# Tuning a nanobody against a ribonuclease P protein

Target, the protein component of ribonuclease P from Actinomycetota: MTRANGVQVQSRDVQRVFDEGRPVHGRRVVVFLASGTGAAAFVAGRKVGNAVTRNRARRILRAAWLEVAPGIGNGHDAVLVAREAIRGAKTQDLVAEMTQLLRGEITHP

Starting binder, a 115-residue nanobody: EVQLVESGGGLVQAGESLRLSCAASGSDDEFFIMGWYRQPPGKQREGVAAIIFDVFTSYAESVKGRFAISKANAKNTVYLQMNSLRPEDTAVYYCKVVDLDSFYWGQGTQVTVSS

Here is the predicted structure of the unmutated complex.
Amino acid sequence: MTRANGVQVQSRDVQRVFDEGRPVHGRRVVVFLASGTGAAAFVAGRKVGNAVTRNRARRILRAAWLEVAPGIGNGHDAVLVAREAIRGAKTQDLVAEMTQLLRGEITHP
Amino acid sequence: EVQLVESGGGLVQAGESLRLSCAASGSDDEFFIMGWYRQPPGKQREGVAAIIFDVFTSYAESVKGRFAISKANAKNTVYLQMNSLRPEDTAVYYCKVVDLDSFYWGQGTQVTVSS
Repeated sequence: MTRANGVQVQSRDVQRVFDEGRPVHGRRVVVFLASGTGAAAFVAGRKVGNAVTRNRARRILRAAWLEVAPGIGNGHDAVLVAREAIRGAKTQDLVAEMTQLLRGEITHP
Repeated sequence: EVQLVESGGGLVQAGESLRLSCAASGSDDEFFIMGWYRQPPGKQREGVAAIIFDVFTSYAESVKGRFAISKANAKNTVYLQMNSLRPEDTAVYYCKVVDLDSFYWGQGTQVTVSS
């Protein structure tokens, strides 16, 4: 797990986002948002698939988040959880989904 | 519907051990967080330990080295091994589980540690 500036995110930070944050439910992803400094973590559970499939899911989430996150600013920490439906999706599918899910958080056109 | 059954609480002397368990039933979904929280007398509920995605474990600083969290995936059951108990560990202990849809809390189990 990595902060936006490359600093390693600790498990305590992930737990805090789950404990204090609000879930935003999508078809392929759930985004948990809490107040923070721009850190993000990308996770995939067993229902997504085997290790190769989970690794791809995390990479897709990360790539899509990097495109979307500048629009919501540095005031949040996020944990992005892949759902089973992410299988077969491409990064741009997740960009579109995340943009729609987080439109109330976007601060700059 | 998800139901949580906590057990293992009780009254013990300082320095002794207890093992809490929390069994989750009523869902076929994966629980990606399973953890323990406690509410000491007159205080707010605080986090104790959690397992996140079978990858990360988290502990409150006050319990590190004394408490150990573990999980039995096949049983959807989380455990808290509490060693070297102290009077300040006295609290109602709650399990919390999280799936992609909701958070679920147990009813709580009392742990009382006498000096």

Residues are numbered sequentially along each chain, without an antibody numbering scheme. All structures and binding effects here are computed, and none has been tested experimentally.

The site combines a target helix bearing Ser11, Val14, Gln15, Phe18 and Asp19 with strands bearing the hydrophobic Val30, Phe32, Val43 and Val81. The target's Arg46, Lys47 and Arg83 add positive charge. All three CDR loops of the binder take part, along with its framework Tyr37. Each variant is built on, and compared with, the best design so far, called the reference.

## 1. Positions 32 and 57

The binder with phenylalanine 32 to leucine and threonine 57 to leucine should, by prediction, bind less avidly than the reference. In the reference, CDR1's Phe32 lies against the target's Phe18 and Phe32, while CDR2's Thr57 makes a backbone hydrogen bond to the target's Ser11. The variant has no reliable modeled arrangement, so neither mutation can be singled out.

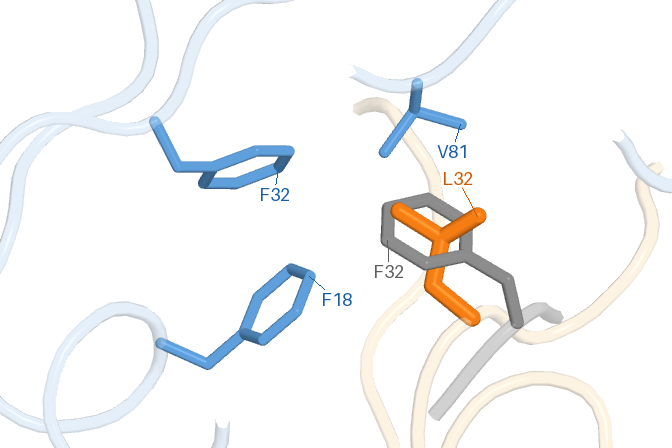
Phenylalanine 32 to leucine is shown with the old side chain gray, the new one orange, and target Phe18, Phe32 and Val81 blue. Throughout, dashed lines are the polar contacts of just the one model drawn; the text follows the consensus of the predictions, so the two can differ.

## 2. Positions 50 and 103

Against the target, the variant with alanine 50 to aspartate and phenylalanine 103 to methionine is predicted to perform worse than the reference. The binder's Ala50 touches the target's Gln15, whereas Phe103 has no consistent partner. The variant's placement is uncertain, but putting a charge into a small, packed position may be costly.

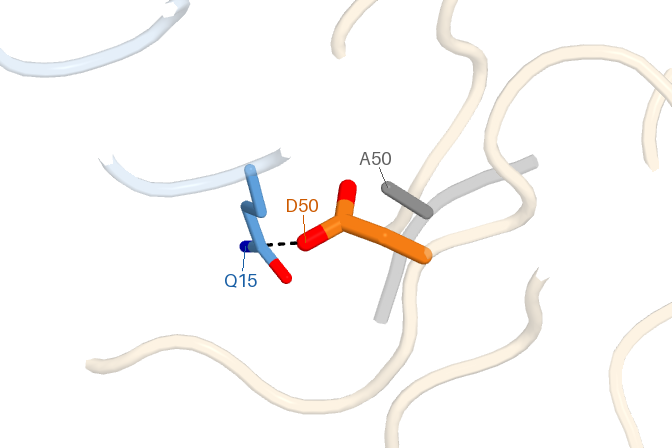
Alanine 50 to aspartate is shown beside target Gln15.

## 3. Position 56

Predicted affinity for the phenylalanine 56 to leucine variant stays about the same. This CDR2 side chain trades the target's Met1 and Ser11 for Val14, while the binder's Ser58 settles against Ser11. An aromatic ring seems dispensable here, although the reference keeps it.

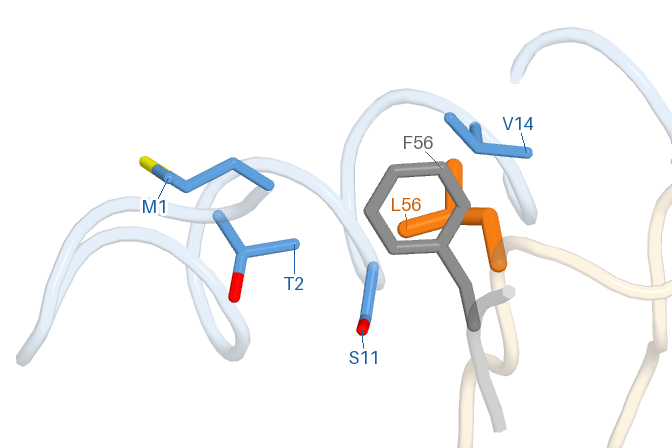
Phenylalanine 56 to leucine is shown with target Met1, Thr2, Ser11 and Val14.

## 4. Positions 52 and 100

Isoleucine 52 to arginine with leucine 100 to isoleucine makes for a worse predicted binder. The reference's Ile52 rests on the target's Val14, Gln15 and Phe18, and its Leu100 on Val30, Val81 and Arg83. No dependable complex emerges. Arginine is the more suspect change, since it brings a long, charged group to a largely nonpolar patch.

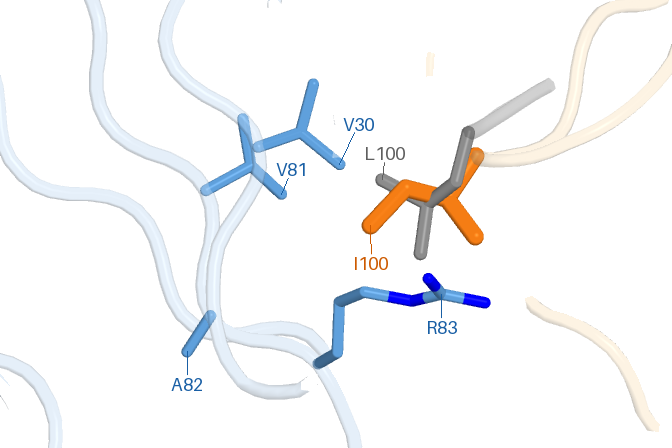
Leucine 100 to isoleucine is shown with target Val30, Val81, Ala82 and Arg83.

## 5. Positions 50, 56 and 96

Combining alanine 50 to leucine, phenylalanine 56 to leucine and lysine 96 to tyrosine yields a looser predicted binder. Its position on the target is unresolved. Leu56 is tolerated alone, so suspicion falls on crowding near the target's Gln15, or on losing the salt bridge from CDR3's Lys96 to the target's Asp19.

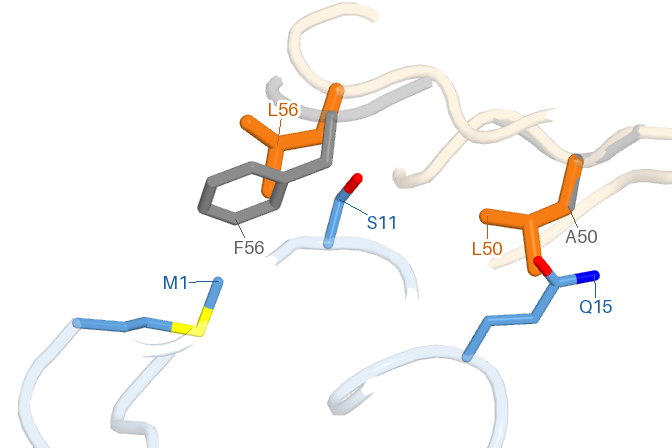
Phenylalanine 56 to leucine and alanine 50 to leucine are overlaid on the reference complex near target Met1, Ser11 and Gln15.

## 6. Positions 52 and 58

The binder with isoleucine 52 to histidine and serine 58 to histidine is expected to bind less avidly than the reference. Both original residues meet the target helix, Ile52 by packing and Ser58 by hydrogen bonding to Gln15. Two rigid, polar rings may fit poorly there, though the modeled complex is too uncertain to show how.

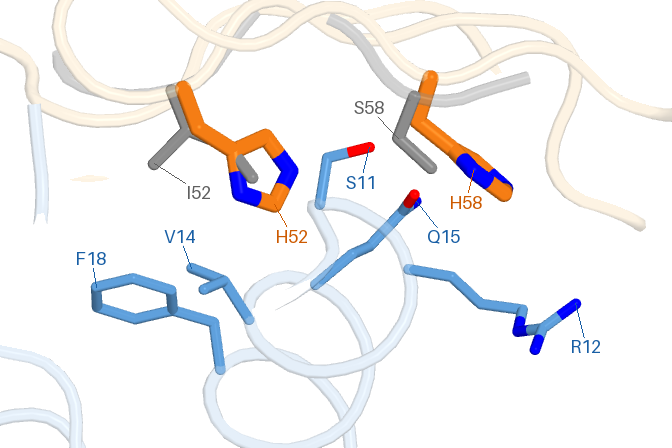
Both histidine mutations, at 52 and 58, are shown with target Ser11, Arg12, Val14, Gln15 and Phe18.

## 7. Positions 53 and 100

The variant with phenylalanine 53 to tyrosine and leucine 100 to lysine is predicted to perform worse than the reference, and finds no convincing placement. The binder's Phe53 normally sits against the target's Phe18, Val43 and Val81. Both mutations bring polar groups to hydrophobic surfaces, and Lys100 may also repel the target's Arg83.

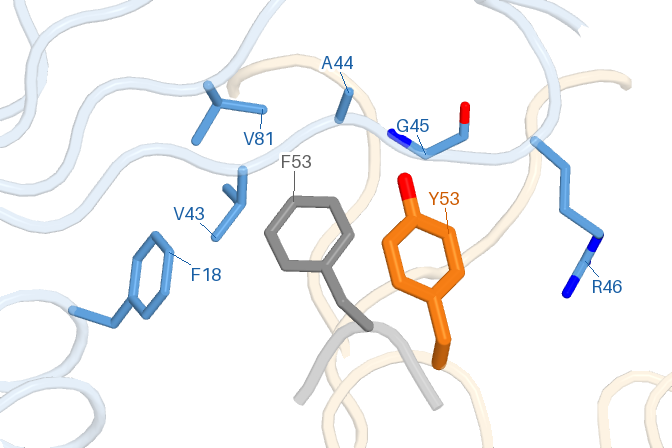
Phenylalanine 53 to tyrosine is overlaid on the reference complex near target Phe18, Val43, Arg46 and Val81.

## 8. Positions 32 and 53

With phenylalanine 32 to leucine and phenylalanine 53 to leucine, predicted affinity stays about the same. Leu32 keeps the target's Phe18 and Phe32 and adds Val81, while Leu53 retains only Val43. The binder's Thr57 loses its backbone bond to Ser11. Gains and losses may cancel, and the reference is unchanged.

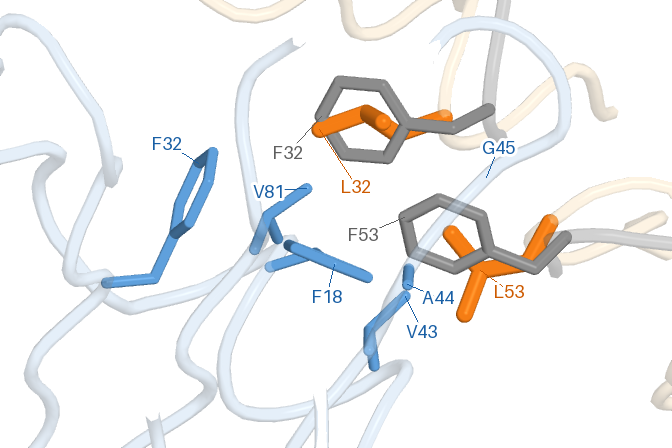
The phenylalanine to leucine mutations at 32 and 53 are shown with target Phe18, Phe32, Val43 and Val81.

## 9. Positions 56, 96 and 101

Together, phenylalanine 56 to proline, lysine 96 to tyrosine and aspartate 101 to phenylalanine make for a worse predicted binder, with no trustworthy binding geometry. The binder's Asp101 only grazes the target's His25, leaving little direct contact to lose. Proline may distort CDR2, and tyrosine again cannot pair its charge with the target's Asp19 as lysine does, being neutral.

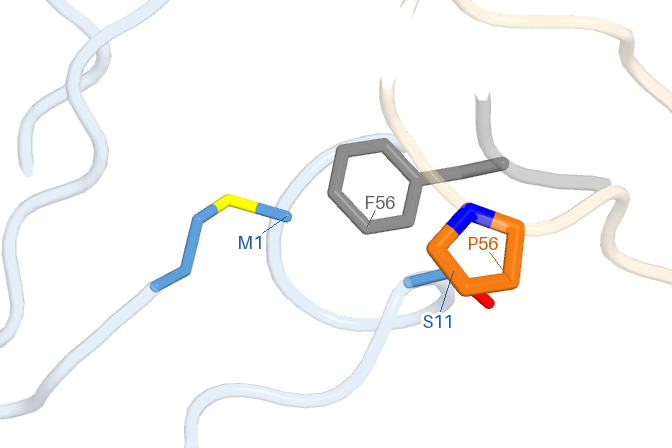
Phenylalanine 56 to proline is overlaid on the reference complex near target Met1 and Ser11.

## 10. Position 30

Glutamate 30 to arginine, applied to this binder, is predicted to loosen binding. CDR1's Glu30 lies against the target's Gly45 and Arg46 and hydrogen bonds to the backbone of Arg46 and Lys47. Although the variant cannot be placed reliably, charge reversal beside two basic residues plausibly explains the loss.

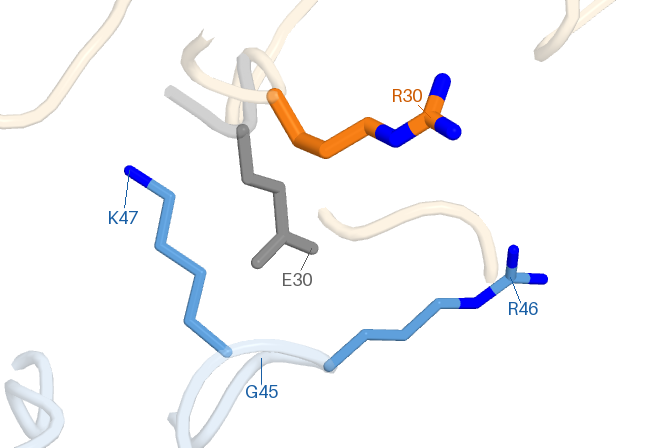
Glutamate 30 to arginine is shown with target Gly45, Arg46 and Lys47.

## 11. Position 53

The binder with phenylalanine 53 to isoleucine is expected to bind more avidly than the reference. Ile53 keeps the target's Phe18 and Val43 and exchanges Val81 for Val14. The binder's Phe32 now reaches Val43, and its Ile33 reaches Gln15, suggesting that a smaller hydrophobic residue lets its neighbors settle closer. This variant becomes the reference.

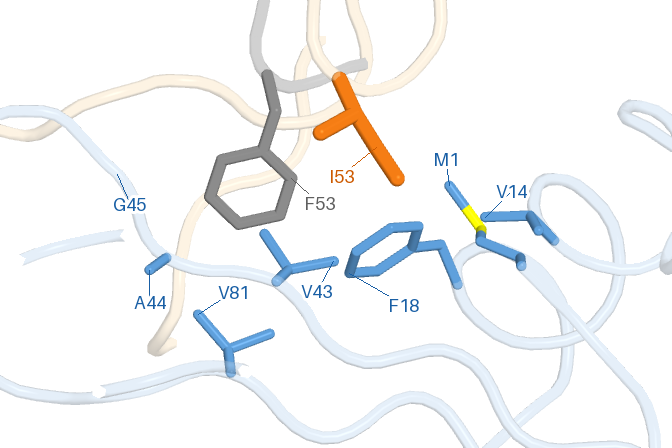
Phenylalanine 53 to isoleucine is shown with target Val14, Phe18, Val43 and Val81.

## 12. Positions 28 and 29

The variant with aspartate 28 to tryptophan and aspartate 29 to tyrosine is predicted to perform worse than the reference. In CDR1, Asp28 brushes the target's Lys47 and Asp29 forms a salt bridge with it. The variant's orientation is unclear, but two neutral aromatics probably cannot replace that attraction.

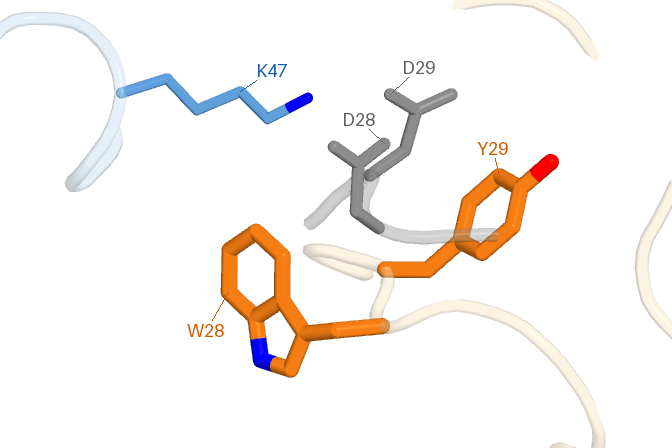
Aspartate 28 to tryptophan and aspartate 29 to tyrosine are overlaid on the reference complex near target Lys47.

## 13. Positions 32 and 58

With phenylalanine 32 to leucine and serine 58 to asparagine, predicted affinity goes up. Leu32 holds the target's Phe18 and Val81 and swaps Val43 for the target's Phe32. Asn58 keeps the hydrogen bond to Gln15 and adds bonds to the side chain and backbone of Ser11, probably helped by its longer amide. These gains may outweigh the binder's lost contacts from Ile52 to Ser11 and Ile53 to Val14. Both mutations carry forward, their separate contributions unknown.

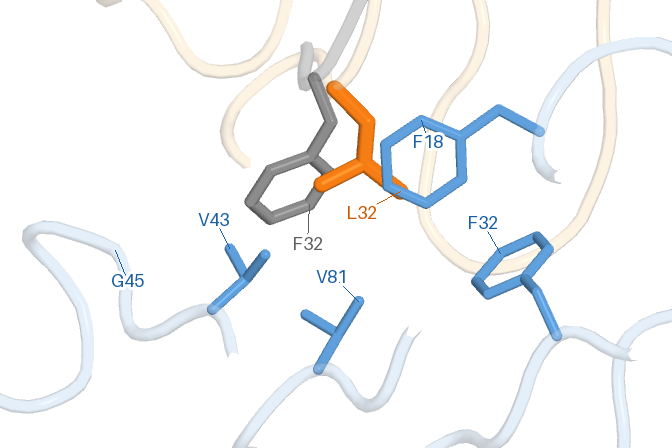
Phenylalanine 32 to leucine is shown with target Phe18, Phe32, Val43 and Val81.

## 14. Positions 33, 53 and 56

Isoleucine 33 to leucine, isoleucine 53 to leucine and phenylalanine 56 to methionine together make for a far better predicted binder. Leu33 gives up the target's Gln15 but keeps Phe18. Leu53 adds Met1 and Val14 to Phe18 and Val43, and flexible Met56 adds Val14 to Met1 and Ser11.

Elsewhere, the binder's Tyr37 packs against Asp19, Val98 meets Phe18, and Lys96 bonds to Phe18's backbone, while Asp28 loses a backbone bond to Lys47. The pattern suggests a closer overall fit around the target helix, attributable to no single mutation. All three enter the reference.

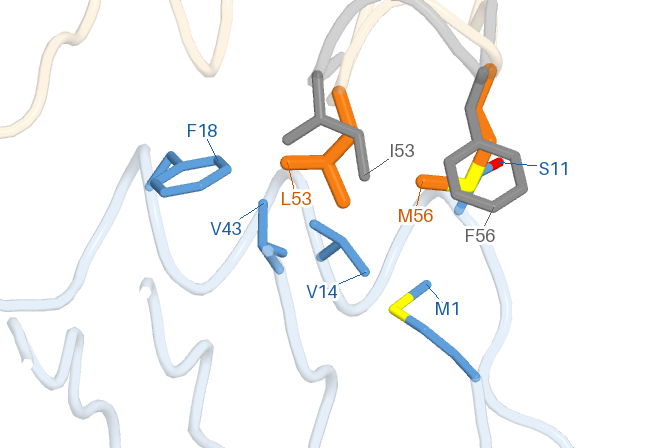
Isoleucine 53 to leucine and phenylalanine 56 to methionine are shown with target Met1, Ser11, Val14, Phe18 and Val43.

## 15. Positions 33 and 56

Applying leucine 33 to lysine and methionine 56 to leucine yields a far looser predicted binder. Leu56 preserves methionine's partners, which points toward position 33. Lys33 leaves the target's Phe18 to touch Gln15 and form a salt bridge with Asp19. Meanwhile, the binder's Tyr37 loses its bond to Gln15 and its packing on Asp19, and Asn58 loses its bond to Ser11's backbone. A new salt bridge apparently cannot repay the disrupted contacts.

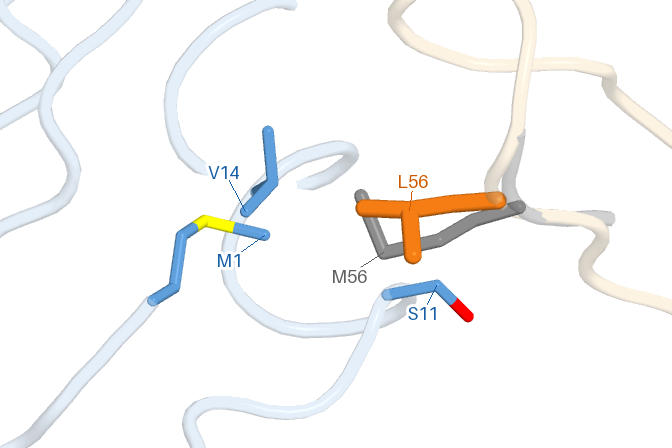
Methionine 56 to leucine is shown with target Met1, Ser11 and Val14.

## 16. Positions 100 and 101

The binder with leucine 100 to isoleucine and aspartate 101 to glutamate is expected to bind more avidly than the reference. Ile100 keeps the target's Val30 and Val81 and adds Arg83, but lacks leucine's backbone bond to His25. Glu101 retains its own backbone bond to His25 and gains a salt bridge with Arg83, plausibly through its extra methylene. The pair is kept, with neither tested alone.

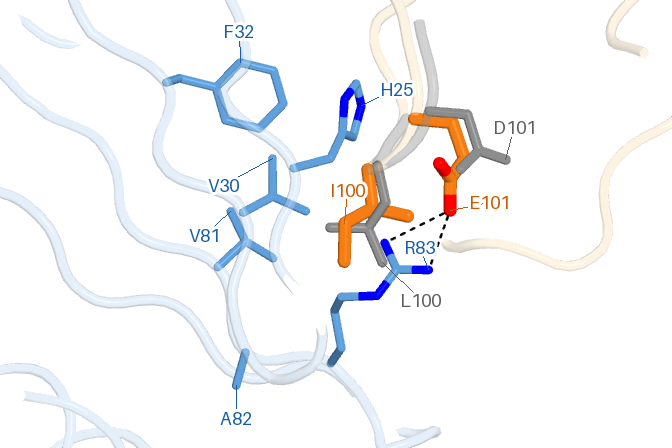
Leucine 100 to isoleucine and aspartate 101 to glutamate are shown with target His25, Val30, Val81 and Arg83.

## What the target wants

Variant 16 is the best design overall, with a confidently modeled interface and far better predicted binding than the start. It carries Leu32, Leu33, Leu53, Met56, Asn58, Ile100 and Glu101.

Final binder: EVQLVESGGGLVQAGESLRLSCAASGSDDEFLLMGWYRQPPGKQREGVAAIILDVMTNYAESVKGRFAISKANAKNTVYLQMNSLRPEDTAVYYCKVVDIESFYWGQGTQVTVSS

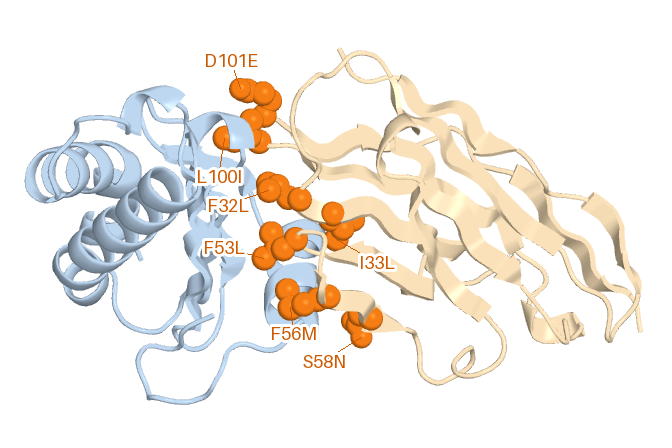
The final complex shows the target in pale blue, the binder in pale orange, and side chains that differ from the start as orange spheres.

The predictions favor a hydrophobic center around the target's Phe18, contacted by the binder's Leu32, Leu33, Leu53, Val98 and Phe103. The binder's Ile52 and Met56 extend this packing along the helix to Val14, and Ile100 covers Val30 and Val81. Aliphatic side chains suit positions 32, 33, 52, 53, 56 and 100, though the best choice at 53 appears to depend on its neighbors.

Around this center, the predictions favor matched polar partners: binder Asp29, Glu30 and Glu101 for target Lys47, Arg46 and Arg83, Lys96 for Asp19, and Tyr37 and Asn58 for Gln15.

They argue against arginine at binder position 30. Less certainly, because these mutations came in combinations, they also disfavor polar or charged groups at 33, 52, 53 and 100, replacing the small Ala50, and giving up the salt bridges at 29 and 96.